User: I have a nanobody and its target, an ABM domain-containing protein from an unclassified Chloroflexota bacterium.

Target: MIVVAAKLKAVEGKGDELEKEFRKLAPKVLKDPGAIIYVVHRKVDAPNEFLVYEKYESGEALKFHGSTEHFREFSKAIATLLDGRPEVGIYNELT

Starting nanobody: EVQLVESGGGLVQAGGSLRLSCVASGIPFLSFYMAWYRQPPGNERDWVATILGGLTTYADSVKGRFTVSRDNAKNTLYLQMNSLEPEDTATYYCWDLVDQIWGQGTLVTVSS

Structure prediction before any mutation:
Amino acid sequence: MIVVAAKLKAVEGKGDELEKEFRKLAPKVLKDPGAIIYVVHRKVDAPNEFLVYEKYESGEALKFHGSTEHFREFSKAIATLLDGRPEVGIYNELT
Amino acid sequence: EVQLVESGGGLVQAGGSLRLSCVASGIPFLSFYMAWYRQPPGNERDWVATILGGLTTYADSVKGRFTVSRDNAKNTLYLQMNSLEPEDTATYYCWDLVDQIWGQGTLVTVSS
């Protein structure tokens, strides 16, 4: 099991637009082969900050997700919404 | 086994341009999260640019001068470097976040 934790920060005033893009993306990701979890969170005291928790059966399933048209469309759509690079970590699930 | 091989480095005059290539092998597709880093002589490795699917981001020091792109059919990541400055002198590395793999690097030297 491969876990991805991603932190994204929206440009001031773009948090709602970023949320809309995530709401379009998430159902499509859950149809990707080997995608198990895809949950997006908005930080309580910082509404432009988002945490994405993702789980995949394998590194190959993660790579497949990254190759999809819906992910590519999402990544292009958010280009003007982000403040800085996404912070992404990849983890092995221990428990 | 996944491997990354950089090329295109060399000596260039200030104000010149270079295009670096990073060819990935051992996988059917480039990883969706690829990056360029650079290590100036005697210094730590610094982030230069990231490509995440269709999203590109840049360090402030290279923004407007460098462009990262990918050709998925060739499993190749590119770094187009324009308006080069002596401060851009470094060994340039590509990085695959998903596979946690670095290339061996290609040296870029910018002379005044």

How does the starting design sit?

Expert: All structures and binding outcomes here are model predictions, with nothing measured in an assay. Numbering runs sequentially along each chain, without an antibody scheme.

The nanobody spans helices, a loop and a strand. In CDR1, Phe32 rests against target Leu62, Gly66 and Phe71, and Tyr33 against target Val88. CDR2 covers the target from Phe71 to Pro86, while framework Trp47 meets target Arg85. CDR3 reaches target Lys63, Val88 and Ile90.

User: The first round is Leu55Gln, in CDR2, where the leucine touches target Ser75, Ala79, Leu82 and Pro86. Does the variant retain less predicted affinity than the starting baseline?

Expert: Yes, far less, and the model cannot place it reliably. The leucine covers a mostly nonpolar patch, which probably suits a polar amide poorly. The baseline stays.

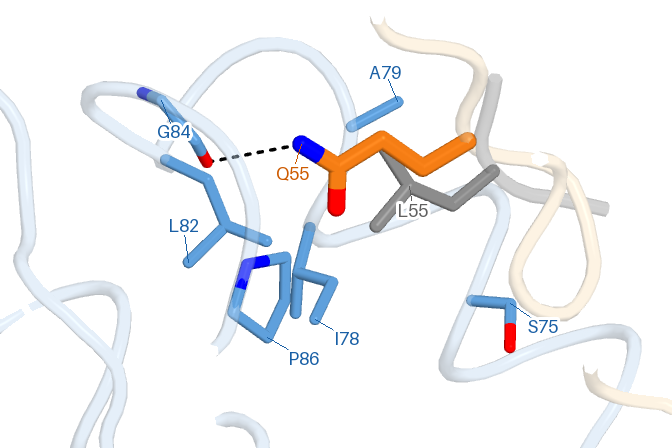
Leu55Gln near target Ser75, Ala79, Leu82 and Pro86, with the old side chain gray, the new one orange and target residues blue. Throughout, dashed lines are the polar contacts of just the one model drawn; the text follows the consensus of the predictions, so the two can differ.

User: Next is Phe32Gln + Gly53Gln + Leu97Val + Val98Ile. Phe32 has its helical patch, Gly53 grazes target Phe71 and Ser75, Leu97 meets target Val88 and Ile90, and Val98 meets target Lys63. What's the predicted effect?

Expert: Negative, and strongly so, with no dependable pose. Losing the aromatic ring at 32 may matter, but the mutations come together and none can be singled out. All are dropped.

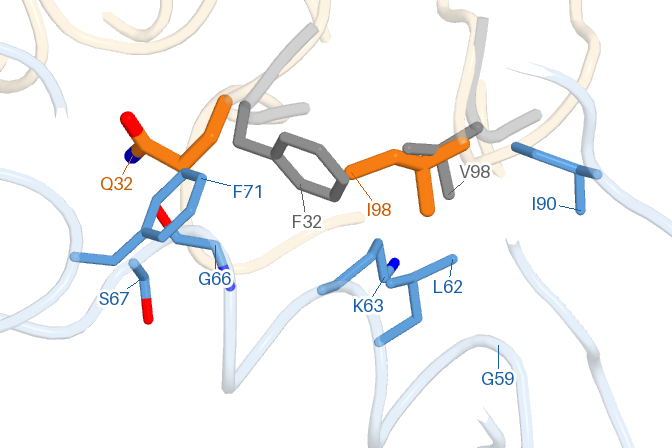
Phe32Gln + Val98Ile near target Leu62, Lys63, Gly66 and Phe71.

User: In CDR2, Thr57 touches target Arg85. Is predicted binding lost with Thr57Phe?

Expert: No, it's gained, and this becomes the baseline. The ring lies along target Gly84, Arg85 and Pro86, so broader coverage of that loop is the likely benefit. Binder Leu55 trades target Leu82 and Pro86 for Ile78, and binder Phe29 picks up target Lys63.

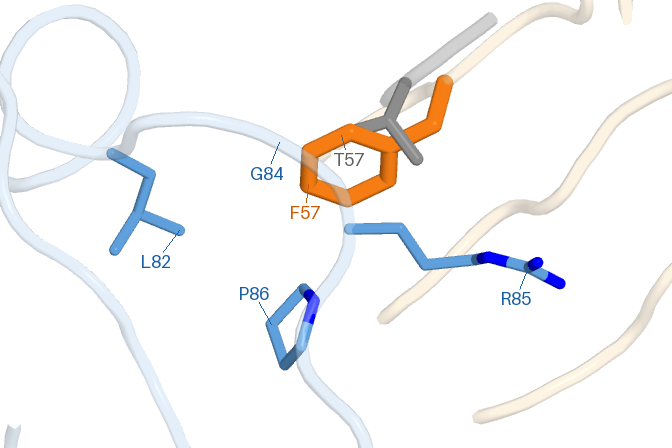
Thr57Phe beside target Gly84, Arg85 and Pro86.

User: Gly54, also in CDR2, makes a backbone hydrogen bond to target Ser75. What happens to predicted binding with Gly54Glu?

Expert: It likely goes up, and Glu54 is carried forward. The backbone bond survives, and the side chain lies against target Arg72, Ser75 and Lys76, although binder Phe29 leaves target Lys63. A long acidic side chain may suit these basic neighbors in this design, though no salt bridge appears.

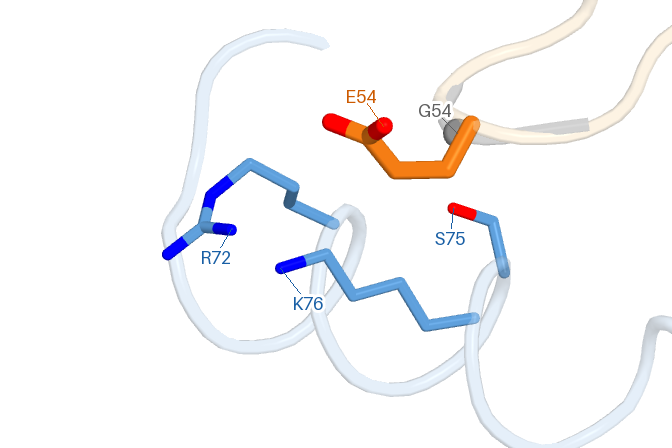
Gly54Glu beside target Arg72, Ser75 and Lys76.

User: Glu54Asp shortens the side chain that meets those same residues. Is predicted binding up, down, or flat?

Expert: Down, so Glu54 stays. Aspartate only brushes target Arg72 and Lys76, the backbone bond to target Ser75 disappears, and binder Thr50 loses target Arg85. The charge is unchanged, which suggests that local geometry matters more.

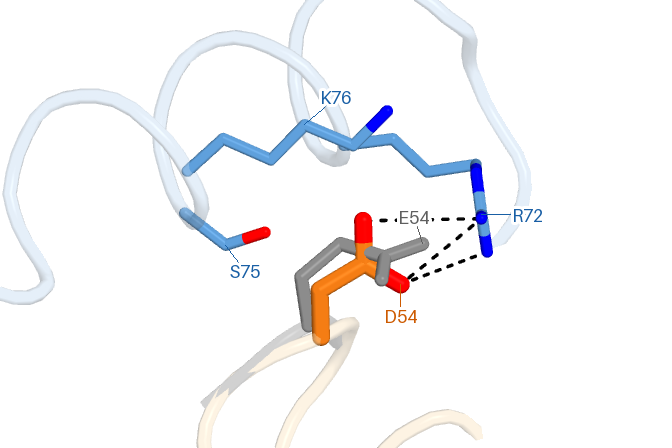
Glu54Asp near target Arg72, Ser75 and Lys76.

User: Leu52 in CDR2 contacts target Phe71 and Pro86. Does the Leu52Phe variant retain less predicted affinity?

Expert: No, it retains about the same. The ring keeps both partners, and binder Tyr33 gains contact with target Pro86, including a hydrogen bond to its backbone. Leucine apparently provides enough nonpolar surface already, and it stays.

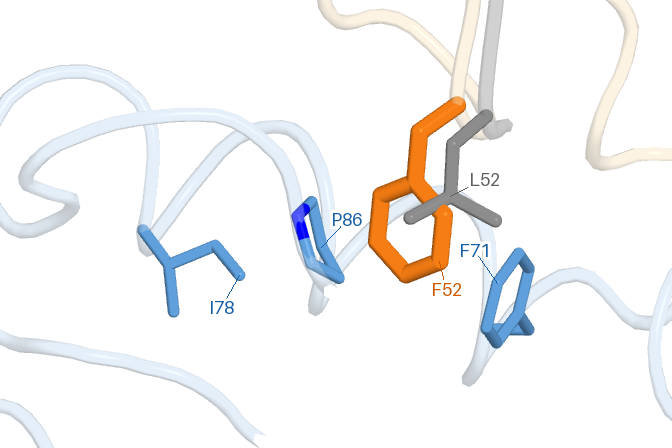
Leu52Phe near target Phe71, Ile78 and Pro86.

User: Now Phe29Glu + Thr50Glu + Phe57Met + Leu97Phe. On the target, Phe29 touches Ser67, Thr50 touches Arg85, Phe57 covers Gly84 to Pro86, and Leu97 meets Val88 and Ile90. What's the predicted effect?

Expert: Positive, and the whole set enters the baseline. Glu50 forms a salt bridge with target Arg85, which also gains a hydrogen bond from binder Tyr37. Phe97 spreads across target Val4, Val88, Gly89 and Ile90. Met57 keeps target Gly84 and Arg85, while Glu29 only skims target Ser67. Binder Val98 and Gln100 gain target Gly59 and Ile90 respectively, and binder Leu55 loses target Ile78.

Charge pairing and wider coverage of the strands are both plausible reasons, but the gain belongs to the combination.

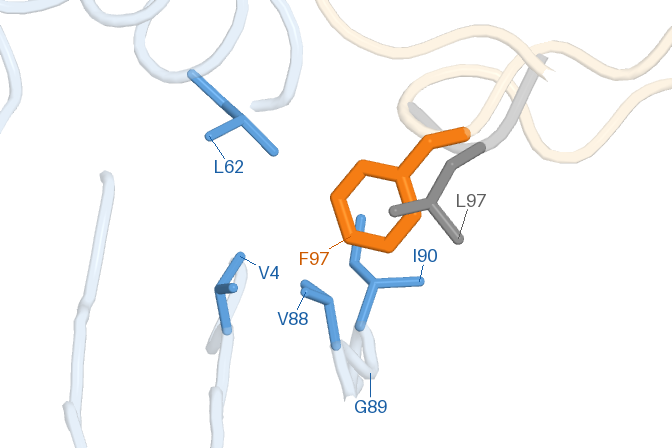
Leu97Phe among target Val4, Val88, Gly89 and Ile90.

User: Phe32 still rests against target Leu62, Gly66 and Phe71. Is predicted binding lost with Phe32Glu?

Expert: Yes, it declines sharply, so Phe32 stays. Glutamate touches target Gly66 and Ser67 but leaves Leu62 and Phe71, and CDR3 loses contacts with target Val4, Gly59 and Ile90. The ring probably anchors the nanobody on a hydrophobic patch that has little to offer a charge.

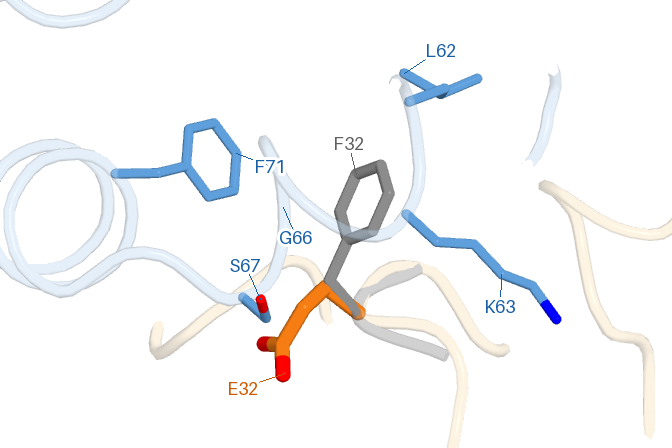
Phe32Glu near target Leu62, Gly66, Ser67 and Phe71.

User: Gln100 in CDR3 touches target Ile90. What happens to predicted binding with Gln100Leu?

Expert: It likely stays put, and the baseline is unchanged. Leucine finds no lasting partner, and binder Phe97 loses target Val4, Gly89 and Ile90. That such losses cost so little suggests this edge of the interface is forgiving.

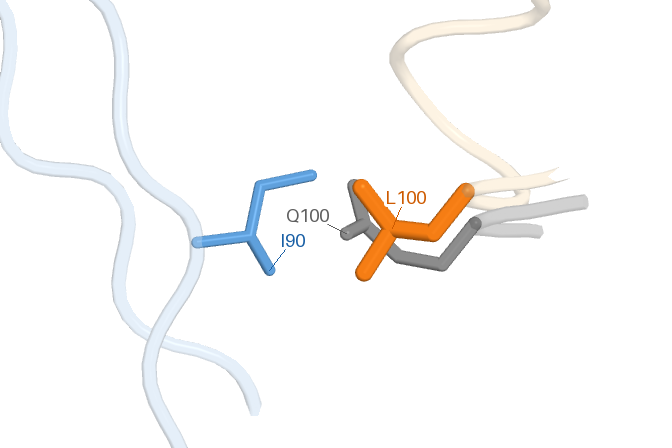
Gln100Leu near target Ile90.

User: Gly53 in CDR2 only grazes target Phe71 and Ser75. After Gly53His, is predicted binding up, down, or flat?

Expert: Down, so glycine stays. Histidine meets target Phe71 and hydrogen bonds to target Arg72 and the Gly66 backbone, while binder Met57 gains target Pro86. However, binder Phe32 loses target Leu62, and binder Glu54 loses target Arg72 and its backbone bond to Ser75. The added bulk seems to unseat its neighbors, outweighing the new bonds.

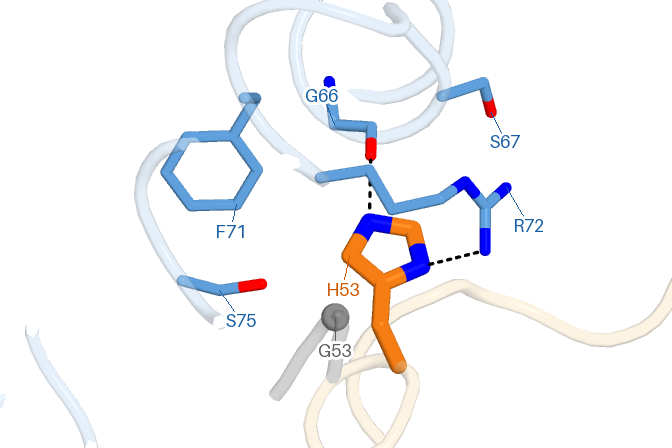
Gly53His near target Gly66, Phe71, Arg72 and Ser75.

User: Asp99 in CDR3 forms a salt bridge with target Lys63. Does the Asp99Trp variant retain less predicted affinity?

Expert: No, it retains roughly as much. Tryptophan lies against target Gly59, Glu60 and Lys63, and binder Glu29 gains a backbone hydrogen bond to that lysine. These may offset the lost bridge, or the bridge may contribute little. Asp99 stays.

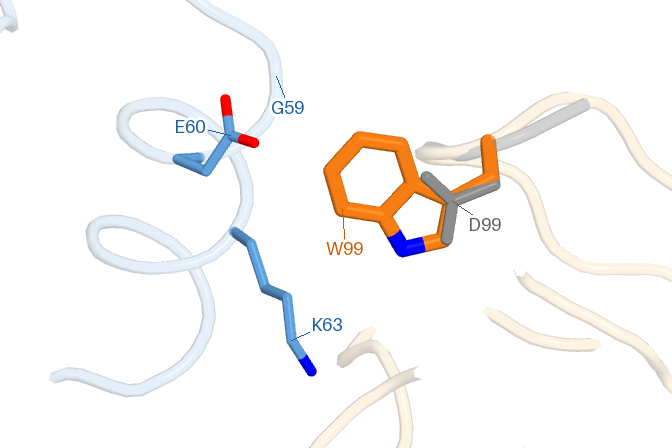
Asp99Trp beside target Gly59, Glu60 and Lys63.

User: In this baseline, Leu52 contacts just target Phe71. What's the predicted effect of Leu52Tyr?

Expert: Neutral, so leucine stays. Tyrosine keeps that contact and its hydroxyl finds no target partner. As with phenylalanine, a ring seems to fit here without adding much.

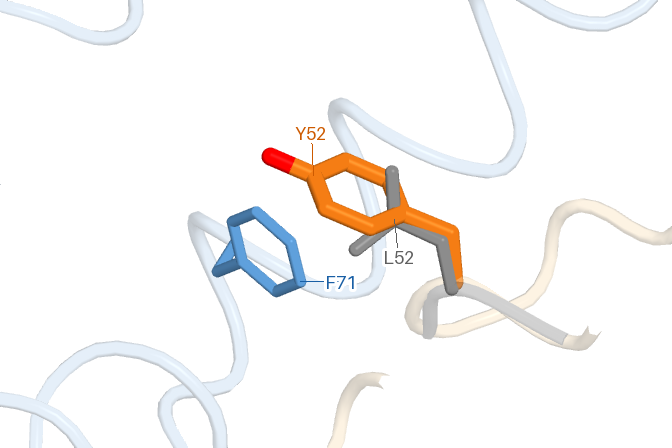
Leu52Tyr beside target Phe71.

User: Leu55 now lies against target Ser75 and Ala79. Is predicted binding lost with Leu55Glu?

Expert: Yes, it declines steeply, and the mutation is dropped. Glutamate touches target Ser75, Lys76 and Ala79, and binder Glu54 even gains a salt bridge with target Lys76. But Glu54 loses its backbone bond to target Ser75, and binder Glu50 fits less closely against target Arg85. Taken with the glutamine result, this suggests position 55 needs a nonpolar side chain.

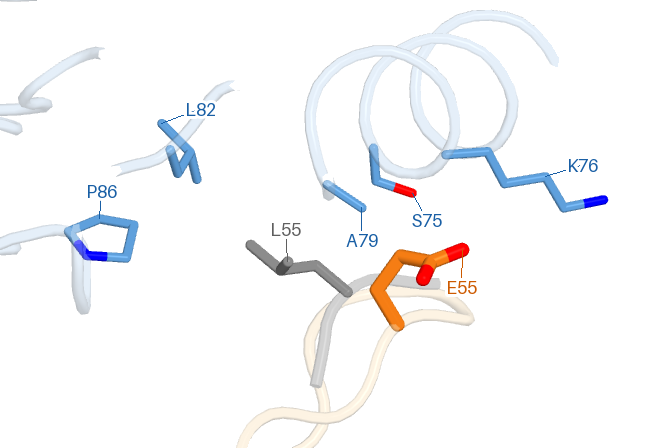
Leu55Glu near target Ser75, Lys76 and Ala79.

User: Next is Glu29Asp + Tyr33Asp + Leu52Ser + Met57Asn. On the target, Glu29 skims Ser67, Tyr33 meets Val88, Leu52 meets Phe71, and Met57 meets Gly84 and Arg85. What happens to predicted binding?

Expert: It likely goes far down, and the model settles on no trustworthy pose. Swapping several large side chains for small polar ones probably strips away hydrophobic contact, though their separate shares are unknown. The baseline stays.

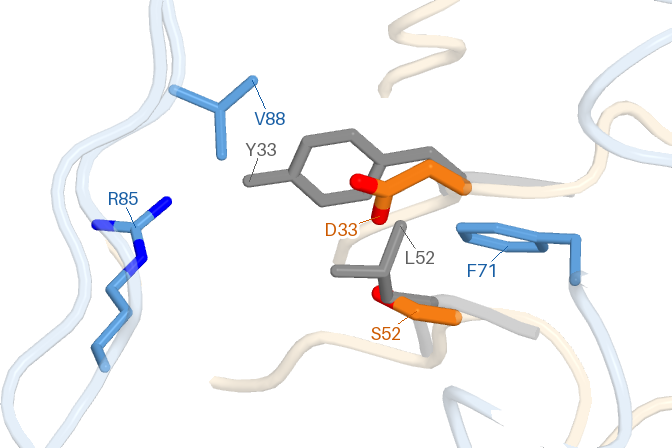
Tyr33Asp + Leu52Ser overlaid on the baseline pose, near target Phe71, Arg85 and Val88.

User: Then Glu50Trp + Gly53Phe + Glu54Asp + Phe97Ile. Glu50 pairs with target Arg85, Gly53 grazes target Phe71 and Ser75, Glu54 meets target Arg72, Ser75 and Lys76, and Phe97 covers target Val4 and Val88 to Ile90. Is predicted binding up, down, or flat?

Expert: Down, by a wide margin, so none is kept. The nanobody shifts: its Phe53 takes target Leu62, Gly66 and Phe71, while its Phe32 moves to target Ile90. Trp50 touches target Arg85 and Pro86 without a salt bridge, binder Tyr37 loses its hydrogen bond, and Ile97 only brushes target Arg85.

New salt bridges, from binder Asp54 to target Arg72 and binder Glu29 to target Lys63, do not compensate. The rearrangement probably matters, but no single mutation can be blamed.

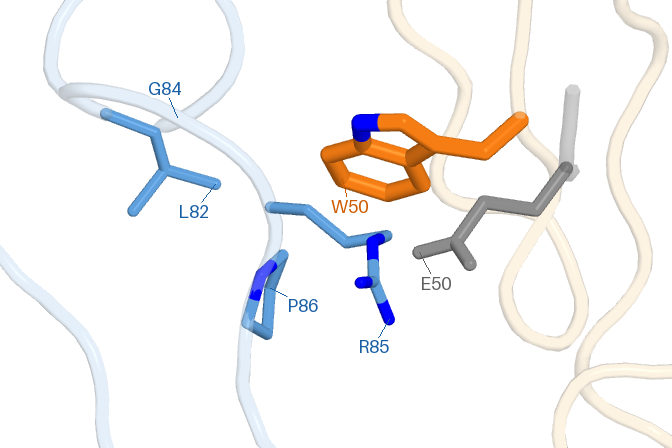
Glu50Trp near target Gly84, Arg85 and Pro86.

User: Val98 in CDR3 sits against target Gly59, Leu62 and Lys63. Does the Val98Tyr variant retain less predicted affinity?

Expert: Yes, it retains less, so valine stays. Tyrosine keeps target Leu62 and Lys63 and hydrogen bonds to the lysine's backbone, but leaves Gly59. Binder Phe97 loses target Val4, and binder Glu50 loosens against target Arg85. The ring may be too bulky to sit here without disturbing the fit.

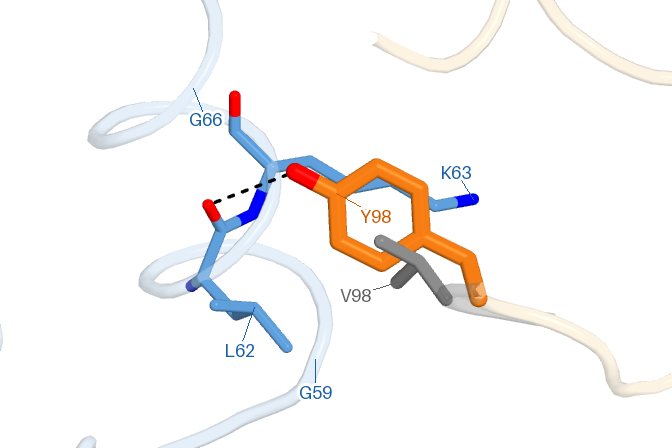
Val98Tyr near target Gly59, Leu62, Lys63 and Gly66.

User: Glu54 touches target Arg72 and Lys76, with its backbone bonded to target Ser75. What's the predicted effect of the reversion Glu54Gly?

Expert: Neutral, and Glu54 stays. Glycine keeps the backbone bond, though binder Val98 loses target Gly59 and binder Glu50 sits less snugly on target Arg85. Glutamate's earlier advantage does not show in this background, and the contacts don't explain why. The backbone bond, kept by glycine and glutamate but lost with aspartate, may be the more important feature.

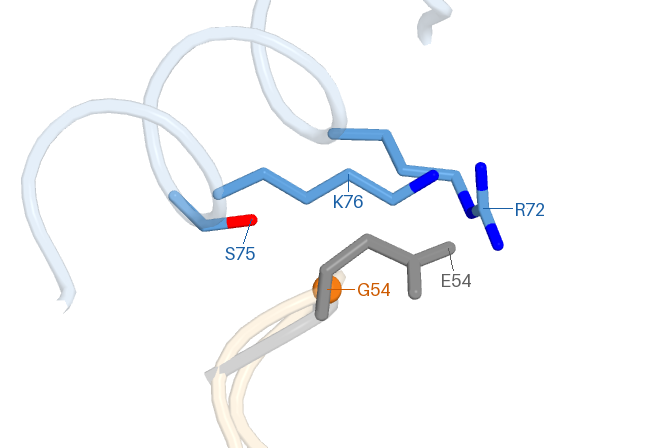
Glu54Gly near target Arg72, Ser75 and Lys76.

User: Back to Phe32, against target Leu62, Gly66 and Phe71. Is predicted binding lost with Phe32Tyr?

Expert: No, it's preserved. Tyrosine keeps the same partners, although binder Tyr37 loses its hydrogen bond to target Arg85. The aromatic ring appears to be what counts, and Phe32 stays.

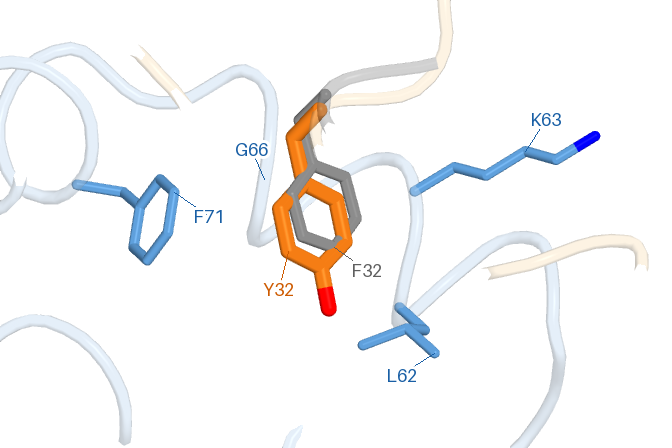
Phe32Tyr beside target Leu62, Gly66 and Phe71.

User: Which design is best overall?

Expert: The baseline from round seven, which differs from the start by Phe29Glu + Thr50Glu + Gly54Glu + Thr57Met + Leu97Phe. Its predicted binding is far better than the starting design's, and its interface is modelled with confidence.

Final nanobody: EVQLVESGGGLVQAGGSLRLSCVASGIPELSFYMAWYRQPPGNERDWVAEILGELTMYADSVKGRFTVSRDNAKNTLYLQMNSLEPEDTATYYCWDFVDQIWGQGTLVTVSS

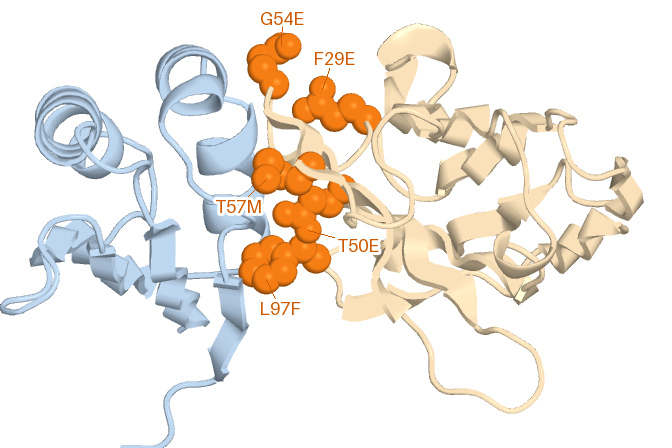
The whole final complex, with the target pale blue, the nanobody pale orange and side chains that differ from the start as orange spheres.

User: So what does this target want from a binder?

Expert: The predictions favor hydrophobic contact with its helices: phenylalanine or tyrosine at binder position 32 against target Leu62 and Phe71, and leucine at 55 against target Ser75 and Ala79. Leucine or an aromatic ring serves at 52. Nearby, they favor glycine at 53, a residue at 54 that preserves the backbone bond to target Ser75, and compact valine at 98.

On the target's loop around Arg85, they favor a sizeable nonpolar side chain at binder position 57. Met57, the Glu50 salt bridge and Phe97 over the strands belong to the best design, but their support comes only as part of a group. Binder positions 99 and 100 look tolerant.

The predictions argue against polar side chains at 55, a negative charge at 32, aspartate at 54, bulk at 53 or 98, and removing several hydrophobic contacts at once. An extra hydrogen bond or salt bridge is not expected to help if it unseats the contacts around it.